A Heavy and Light Chain Interface Against an Hpt Domain-Containing Protein from Sphingomonas

Some protein surfaces offer a binder a deep greasy pocket. This one offers strong charges and very small side chains. One stretch is crowded with aspartates, with arginines set among them, and beside it lies a patch of alanines and a glycine that gives a partner little to grip. A binder has to answer the acids with positive charge, avoid crowding the arginines with more of the same, and sit close to the shallow patch. The target is an Hpt domain-containing protein from unclassified Sphingomonas; Hpt domains typically relay phosphate groups in bacterial signalling. The binder is an antibody Fv, a heavy and a light variable domain, numbered sequentially along each chain. The structures and outcomes described here are all computed; no experiment has yet tested any of them.

Target sequence: MNEPTDLTERMRPLRARFLKRLSEDREALLVAHAGADAAALHAICHRLAGNAGLFGFTELGGAARRVEDAIVNDQEPDLRDRLIDQLLEMLTATVQDPEP

Starting binder: VH: DVQLQESGPSLVKPSQTLSLTCSVTGDSVSSRGWSWIRKFPGNRLEYMGFVRYNGLTYYNPSLKSRISITRDTSKNQYYLDLNSVTTEDTATYYCANRDLKYWGQGTLVTVSA VL: DIVLTQSPATLSVTPGNSVSLSCRASQSISKFLHWYQQKSHESPRLLIKYISKLESGIPSRFSGSGSGTDFTLSINSVETEDFGMYFCQQSNHAPYTFGGGTKLEIK

Predicted structure:
């Protein structure tokens, strides 16, 4: 019987799954942004905003929340585009070097 | 305070490129996104595409890579190029911002031999 | 592409009466439905964004309602300046599309 010796060991597979999902979410966000798909943008950002903080990516979660809020509050498309670009930049950096 | 004005030829021959200019006053062309829309005879409107604040573009797939939207920040203008036109491209062409609040007056372009 | 079907194609009304214009989407467009007015020889004029948000400068006799796939533009007590074409437009998914229009004319 080999139970994990600390919380970090038990969280490792969950963190790995989050990071794999994060890469998939980045690809989905690129497609949704290119196609100007508001519903897809909202769904992706909602998941990211809810999950990123659990694994120490609070700035990423905040960026996703700002996009979600811009969609929900009917903000101008130009503001939404700027927030999405900021989120994509942060996502790209995080996928390449995943340190919270 | 944002004002838009289309300019360009009113008559273009089939197979040529339709080129239009939108002059923007009251805002910088690089500070927001801009659209081209056209209205065919019979009151059908078509959203042709837009350029984002950072210069990236979206084009309606129905135009099948015939369309190009570009900008010139020094002249505060953005442009529509539609190549290989046919008589079916006869329409009134409008420039507008991304959320279609500010519109130009529109310019009729006729494609005819 | 998302098809927006407007009905009726033509609506005749006596000034002072109220009317409703219908726009139906071929699939859900959430709240990303906008209404425009276009009078003869003029550019389109944005009336309402996001189903029900009245644009600045638009008279309060205009209102919008609906959800998902079924949307309505209402004009209470139509005035002579209101005659013209009305278009709905969706921005939920590109390509953005317009309805075929409803012509509001004097009875």
């Amino acid at each position: 019987m080999n139970e994990p010796t600390d919380l970090t060991e038990r969280m490792r597979p969950l963190r790995a799954r989050f990071l794999k999902r994060l890469s998939e979410d980045r690809e989905a966000l690129l497609v949704a942004h290119a196609g100007a798909d508001a519903a897809a943008l909202h769904a992706i950002c909602h998941r990211l905003a809810g999950n990123a903080g659990l694994f120490g990516f609070t700035e990423l979660g905040g960026a996703a929340r700002r996009v979600e809020d811009a969609i929900v509050n009917d903000q101008e498309p130009d503001l939404r585009d700027r927030l999405i670009d900021q989120l994509l930049e942060m996502l790209t950096a995080t996928v390449q070097d995943p340190e919270p | 305070d944002v004002q838009l004005q289309e300019s360009g030829p009113s008559l273009v021959k089939p197979s040529q490129t339709l080129s239009l200019t939108c002059s923007v006053t009251g805002d910088s062309v690089s500070s927001r996104g801009w659209s081209w829309i056209r209205k065919f005879p019979g009151n059908r409107l078509e959203y042709m595409g837009f350029v984002r604040y950072n210069g990236l573009t979206y084009y309606n797939p129905s135009l099948k890579s015939r369309i190009s939207i570009t900008r010139d920040t020094s002249k505060n203008q953005y442009y529509l190029d539609l190549n290989s036109v046919t008589t079916e491209d006869t329409a009134t062409y409008y420039c507008a911002n991304r959320d279609l609040k500010y519109w130009g007056q529109g310019t009729l372009v006729t494609v005819s031999a | 592409d998302i098809v927006l079907t407007q009905s009726p194609a033509t609506l005749s009304v006596t000034p002072g009466n109220s009317v409703s214009l219908s726009c139906r989407a071929s699939q859900s467009i959430s709240k990303f439905l906008h209404w425009y007015q276009q009078k003869s020889h003029e550019s389109p004029r944005l009336l309402i964004k996001y189903i029900s948000k009245l644009e600045s400068g638009i008279p309060s006799r205009f209102s919008g309602s609906g959800s998902g796939t079924d949307f309505t533009l209402s004009i209470n007590s139509v005035e002579t300046e209101d005659f013209g074409m009305y278009f709905c437009q969706q921005s939920n998914h590109a390509p953005y599309t317009f309805g075929g229009g409803t012509k509001l004319e004097i009875k």

In the starting model, the heavy chain faces the charged stretch. Its Arg52 and Arg98 form salt bridges with target Asp81, Tyr53 and Asn54 hydrogen-bond to target Asp85, and the backbones of Ser31 and Gly33 hydrogen-bond to target Arg82 and Asp78. The light chain covers the rest: Lys31 and Lys53 pair with target Asp74, His93 hydrogen-bonds to target Asp37, and Phe32, Asn92, Ala94 and Tyr96 lie along target Ala36 and Ala38. This binder is the first baseline, and each candidate is compared with the baseline of the moment.

The first candidate carries the heavy-chain replacement R32N, in CDR-H1. The R32N variant is one to drop: it is predicted to bind the target worse. In the baseline, Arg32 rests against target Asp78. Asn32 is shorter and uncharged, and it hardly reaches that aspartate. Light-chain Lys31 gains contact with target Val72, but this does not make up the difference. The likely reason is the loss of a positive charge beside an acid. The baseline keeps Arg32.

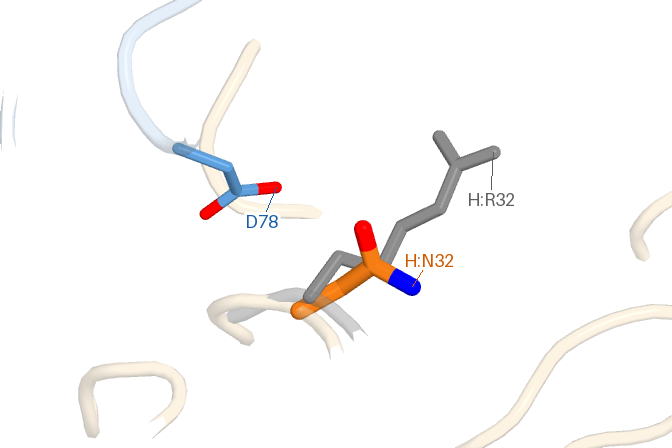
Close-up of heavy-chain R32N, with the old side chain in gray, the new one in orange and target Asp78 in blue. Only one of the repeated predictions is pictured each time, with dashes for its possible hydrogen bonds; the text follows the consensus of the predictions, so the two can differ.

The next candidate carries the heavy-chain replacement G33F, also in CDR-H1. The G33F variant probably binds far less strongly, by the model's estimate. Gly33 has no side chain, and its backbone hydrogen-bonds to target Asp78. With Phe33 the model finds no dependable placement for the binder, so there are no new contacts to interpret. A plausible reading is that a large aromatic ring does not fit where glycine sits close to the target. Gly33 stays.

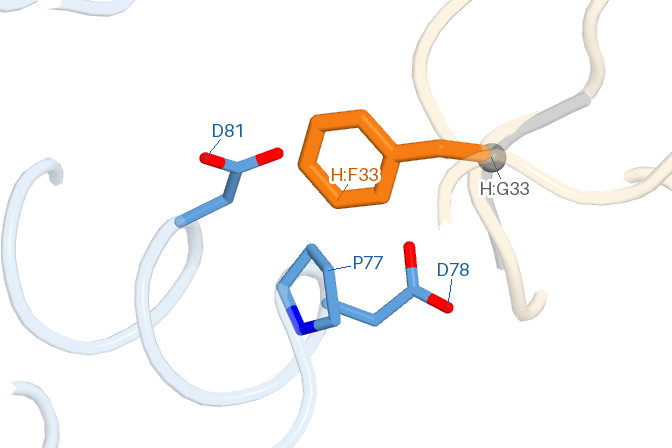
Close-up of heavy-chain G33F laid onto the earlier design's pose, with target Pro77, Asp78 and Asp81.

The next candidate carries the heavy-chain replacement S31E. The binder with S31E should bind the target about as avidly as the baseline, according to the prediction. The backbone hydrogen bond from position 31 to target Arg82 survives, and the new glutamate adds a salt bridge to the same arginine. Meanwhile, heavy-chain Tyr53 loses its packing against target Asp85. The gain in charge pairing may be offset by that loss. With no clear advantage, Ser31 remains in the baseline.

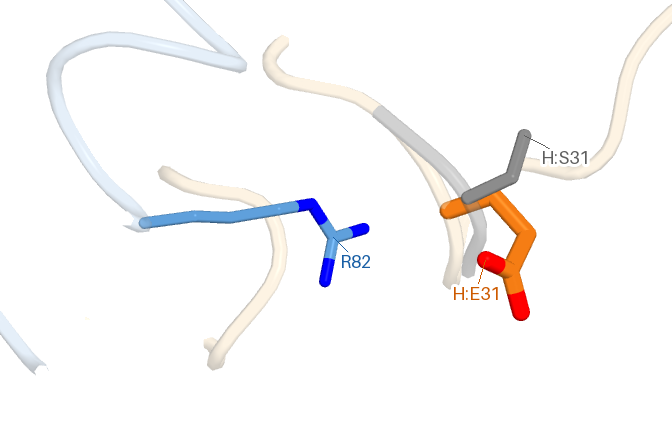
Close-up of heavy-chain S31E, with target Arg82.

The next candidate carries the heavy-chain replacement R98N, in CDR-H3. The R98N variant shows no gain and no loss in predicted binding. Arg98 packs on target Pro77 and forms a salt bridge with target Asp81, but it also lies close to target Arg80, which has the same charge. Asn98 gives up the salt bridge and keeps only a slight contact with Pro77. Relief from the neighbouring positive charge may compensate for the lost pairing. The baseline retains Arg98.

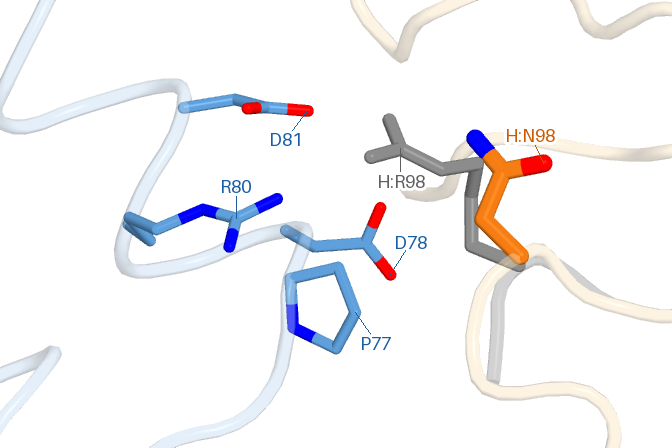
Close-up of heavy-chain R98N, with target Pro77, Asp78, Arg80 and Asp81.

The next candidate returns to heavy-chain position 32 with the replacement R32P. The R32P variant probably binds far less strongly, as the model sees it. Arg32 had packed against target Asp78; with Pro32 no trustworthy arrangement of the complex emerges. Proline, like asparagine, lacks the positive charge that suits this aspartate, though that alone may not explain so much larger a drop. Arg32 stays.

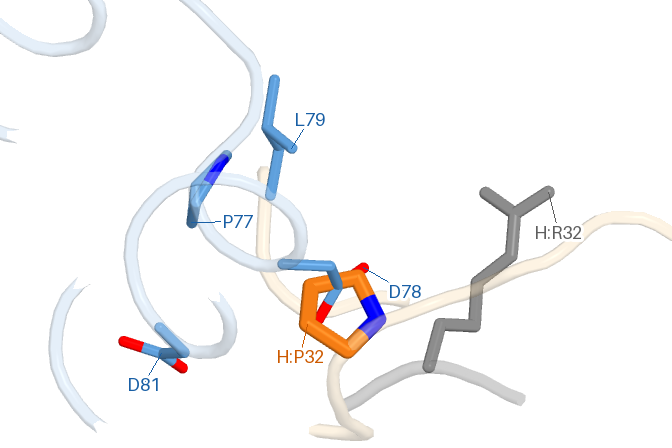
Close-up of heavy-chain R32P laid onto the earlier design's pose, with target Pro77, Asp78, Leu79 and Asp81.

The next candidate combines three replacements: Y53D and R98H in the heavy chain, and Y50L in the light chain. The binder with Y53D, R98H and Y50L should bind the target far less avidly than the baseline, in the model's judgement. In the baseline, heavy-chain Tyr53 touches target Asp81, Arg82 and Asp85 and hydrogen-bonds to Asp85, Arg98 pairs with Asp81, and light-chain Tyr50 packs on target Asp74. None of the three new residues is placed reliably. One suspect is Asp53, which would bring negative charge towards two target aspartates, but the three effects cannot be separated. All three replacements are discarded.

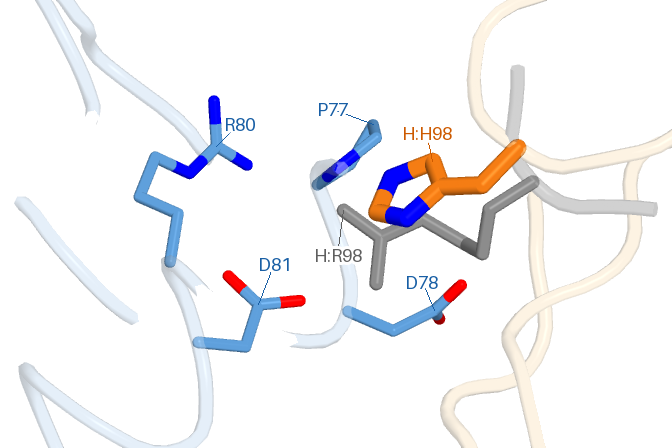
Close-up of heavy-chain R98H, with target Pro77, Asp78, Arg80 and Asp81.

The next candidate carries the heavy-chain replacement R32D. The R32D variant is one to drop: it is predicted to bind the target far worse. Here the side chain facing target Asp78 changes from positive to negative, and the model no longer settles on a credible complex. Repulsion between like charges is the probable cause. Arg32 stays in the baseline.

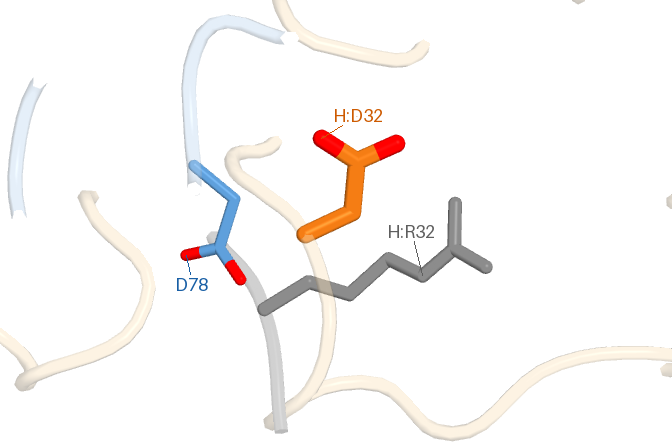
Close-up of heavy-chain R32D, with target Asp78.

The next candidate carries the light-chain replacement A94L, in CDR-L3. The A94L variant probably binds less strongly, on the model's evidence. Ala94 packs on target Ala36, and Leu94 reaches both Ala36 and Gly35. Two further hydrogen bonds appear, from heavy-chain Arg52 to target His33 and from light-chain Lys31 to the backbone of target Ile71. Against these, light-chain Asn92 loses its backbone hydrogen bond with target Ala38, and Tyr96 loses its packing on Ala36. The larger side chain may disturb its neighbours in the loop. Ala94 stays.

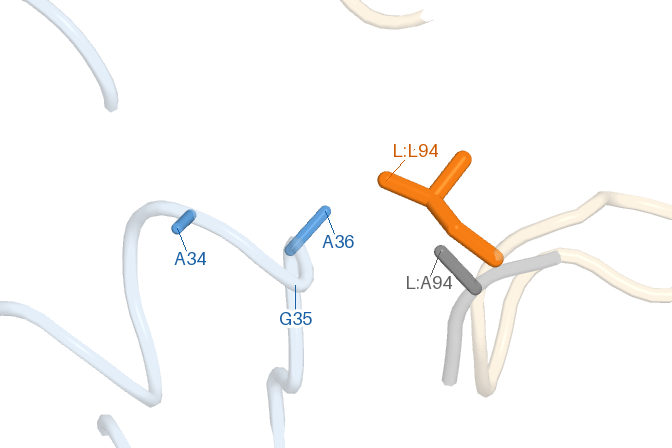
Close-up of light-chain A94L, with target Ala34, Gly35 and Ala36.

The next candidate combines S31E and R32N in the heavy chain with N92I in the light chain. The binder with S31E, R32N and N92I should bind the target more avidly than the baseline, by prediction. Glu31 again forms its salt bridge with target Arg82, while Asn32 again makes only slight contact with target Asp78. In the light chain, Ile92 keeps the backbone hydrogen bond with target Ala38 and also packs on target Ala39, a match of nonpolar surfaces that may help. Alone, S31E had been neutral and R32N harmful, but N92I has not been tried alone, so the gain belongs to the set. All three replacements enter the baseline.

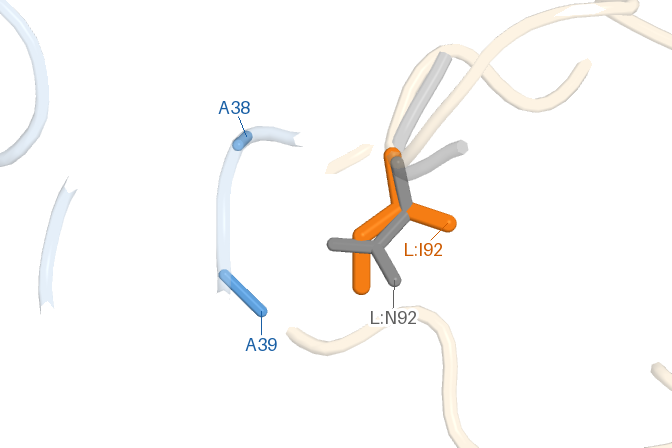
Close-up of light-chain N92I, with target Ala38 and Ala39.

The next candidate adds the light-chain replacement H93K. The H93K variant is a keeper: it is predicted to bind the target better. His93 packs on target Asp37 in the current baseline, and Lys93 packs on the same residue. The contact is therefore similar in kind, but lysine brings a full positive charge to an acidic neighbour, which probably accounts for the improvement. Lys93 joins the baseline alongside Glu31, Asn32 and Ile92.

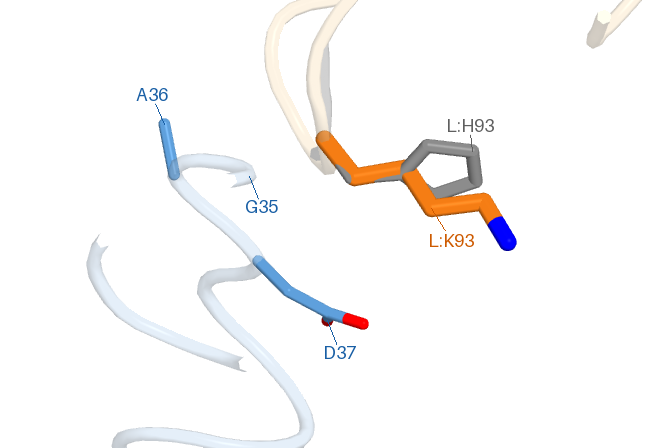
Close-up of light-chain H93K, with target Gly35, Ala36 and Asp37.

The next candidate combines G33T and R52S in the heavy chain with A94G in the light chain. The variant with G33T, R52S and A94G probably binds far less strongly, the model suggests. In the baseline, Gly33 holds its backbone hydrogen bond to target Asp78, Arg52 pairs with target Asp81 and hydrogen-bonds to the backbone of target His33, and the backbone of light-chain Ala94 hydrogen-bonds with that of target Gly35. No reliable pose remains with the three replacements. Serine cannot replace arginine's charge opposite Asp81, a likely contributor, though the combination hides each residue's share. The baseline is unchanged.

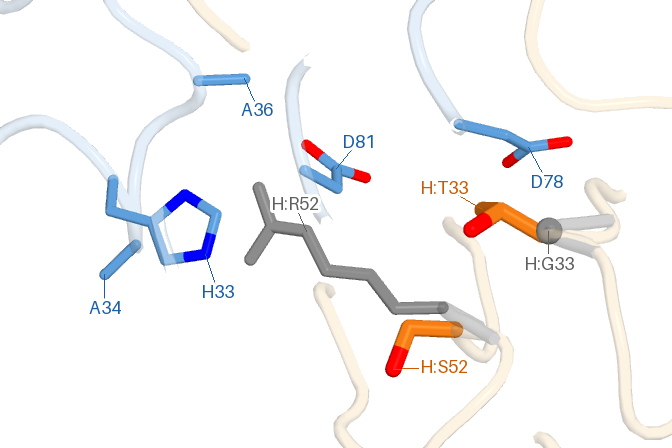
Close-up of heavy-chain R52S and G33T laid onto the earlier design's pose, with target His33, Ala34, Ala36, Asp78 and Asp81.

The next candidate combines three heavy-chain replacements: E31K, R52S and Y53T. The binder with E31K, R52S and Y53T should bind the target far less avidly than the baseline, if the model is right. Glu31 and Arg52 hold salt bridges to target Arg82 and Asp81, and Tyr53 spans Asp81, Arg82 and Asp85. With all three replaced, the complex has no well-supported placement. Lys31 would set a positive charge near Arg82, which is probably unfavourable, but no single replacement can be blamed. Glu31, Arg52 and Tyr53 stay.

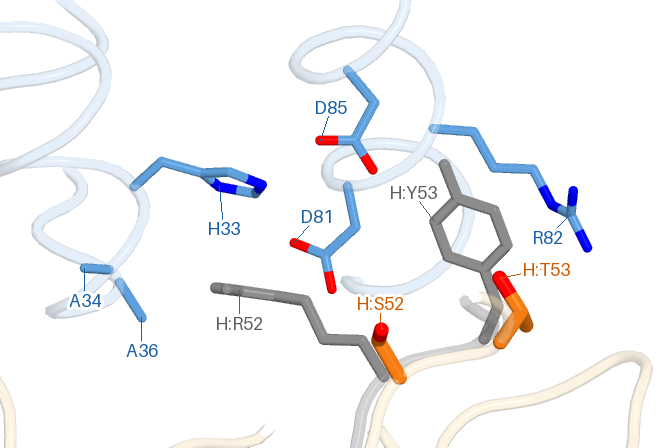
Close-up of heavy-chain Y53T and R52S laid onto the earlier design's pose, with target His33, Ala34, Ala36, Asp81, Arg82 and Asp85.

The next candidate combines G33K and R52Y in the heavy chain with Y50R in the light chain. The variant with G33K, R52Y and Y50R is one to drop: it is predicted to bind the target far worse. Lys33 puts a long side chain where glycine had none, and Tyr52 lacks the charge that pairs with target Asp81. Light-chain Arg50 might be expected to suit target Asp74, yet the model gives no dependable pose in which to judge it. Bulk at position 33 is a reasonable suspect, since G33F fails alone, but the replacements are not separated here. The baseline stands.

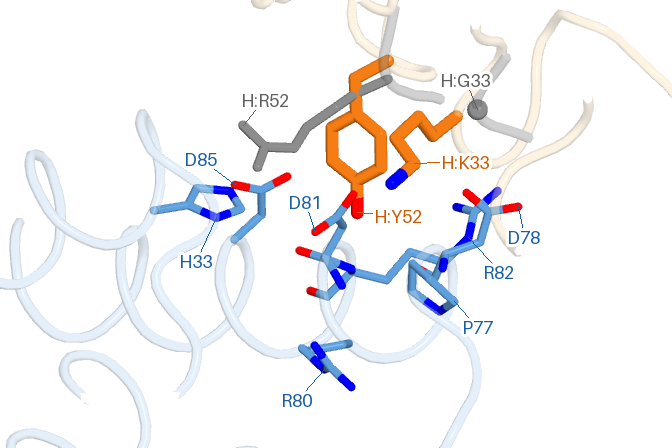
Close-up of heavy-chain R52Y and G33K laid onto the earlier design's pose, with target His33, Pro77, Asp78, Arg80, Asp81, Arg82 and Asp85.

The next candidate carries the heavy-chain replacement R52Q alone. The R52Q variant probably binds less strongly, in the model's estimate. Gln52 still packs on target Asp81, but the salt bridge to that aspartate is gone, as are the hydrogen bond to the backbone of target His33 and the packing on that residue. Glutamine is polar but uncharged, and the missing charge is the likeliest cost. Arg52 stays.

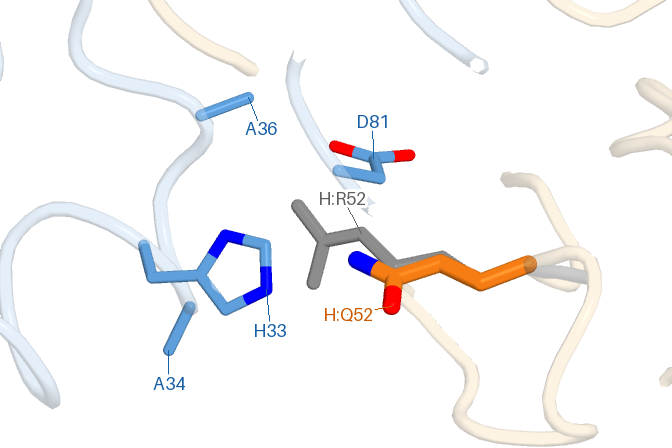
Close-up of heavy-chain R52Q, with target His33, Ala34, Ala36 and Asp81.

The next candidate combines N32R in the heavy chain with F32W and Y96I in the light chain. The binder with N32R, F32W and Y96I should bind the target far less avidly than the baseline, the prediction says. Heavy-chain Arg32 packs on target Asp78 once more, and light-chain Trp32 touches target Ile71 as well as Ala38. Ile96, however, has no steady contact with the target, where Tyr96 had a slight one with Ala36, and light-chain Lys31 loses its packing on target Asp74. These modest changes do not explain so large a fall, and the replacements are not tested separately. None is carried forward.

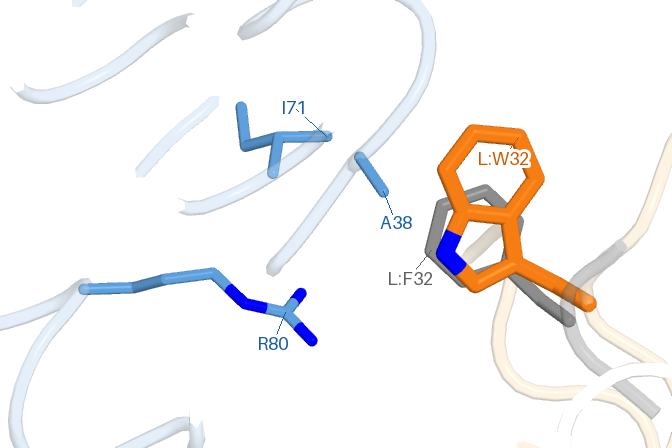
Close-up of light-chain F32W, with target Ala38, Ile71 and Arg80.

The best design overall is therefore the baseline set by H93K. It carries S31E and R32N in the heavy chain and N92I and H93K in the light chain, and it is predicted to bind far better than the starting binder.

Best design: VH: DVQLQESGPSLVKPSQTLSLTCSVTGDSVSENGWSWIRKFPGNRLEYMGFVRYNGLTYYNPSLKSRISITRDTSKNQYYLDLNSVTTEDTATYYCANRDLKYWGQGTLVTVSA VL: DIVLTQSPATLSVTPGNSVSLSCRASQSISKFLHWYQQKSHESPRLLIKYISKLESGIPSRFSGSGSGTDFTLSINSVETEDFGMYFCQQSIKAPYTFGGGTKLEIK

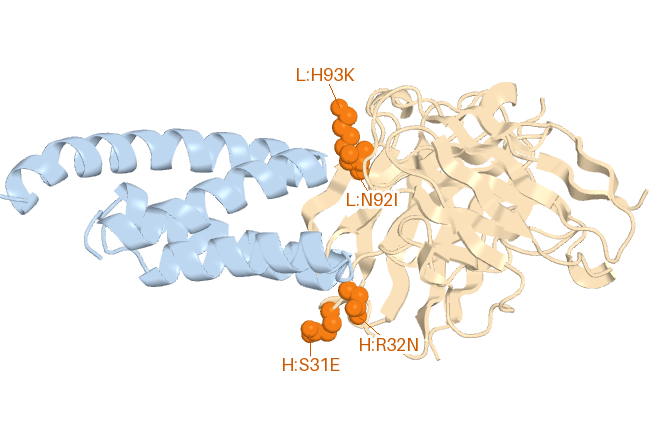
The whole complex of the best design, with the target in pale blue, the binder in pale orange and the side chains that differ from the start as orange spheres.

What this target wants, as far as the predictions show, is charge placed opposite charge and small residues where the chains run close. In the heavy chain, they favor arginine at position 52, facing Asp81: glutamine alone weakens binding, and serine and tyrosine appear only in combinations that fail. Position 33 favors glycine; phenylalanine alone is badly tolerated, and threonine and lysine fail in company. Tyrosine at 53 looks worth keeping, though it was replaced only alongside other residues. Glutamate at 31 pairs with Arg82 but is neutral by itself. Position 32 depends on context: arginine beats asparagine in the starting binder, yet asparagine belongs to the best design, while aspartate and proline are to be avoided. Position 98 tolerates asparagine, so its salt bridge seems less critical.

In the light chain, the predictions favor lysine at 93, near Asp37, and alanine rather than leucine at 94. Isoleucine at 92 suits the alanine patch, though its benefit is seen only within a set. Lys31 and Lys53, both paired with Asp74, were never varied; they fit the same charge pattern but remain untested. Above all, the predictions advise against negative charge facing the aspartates, bulk at heavy-chain position 33, and the loss of Arg52.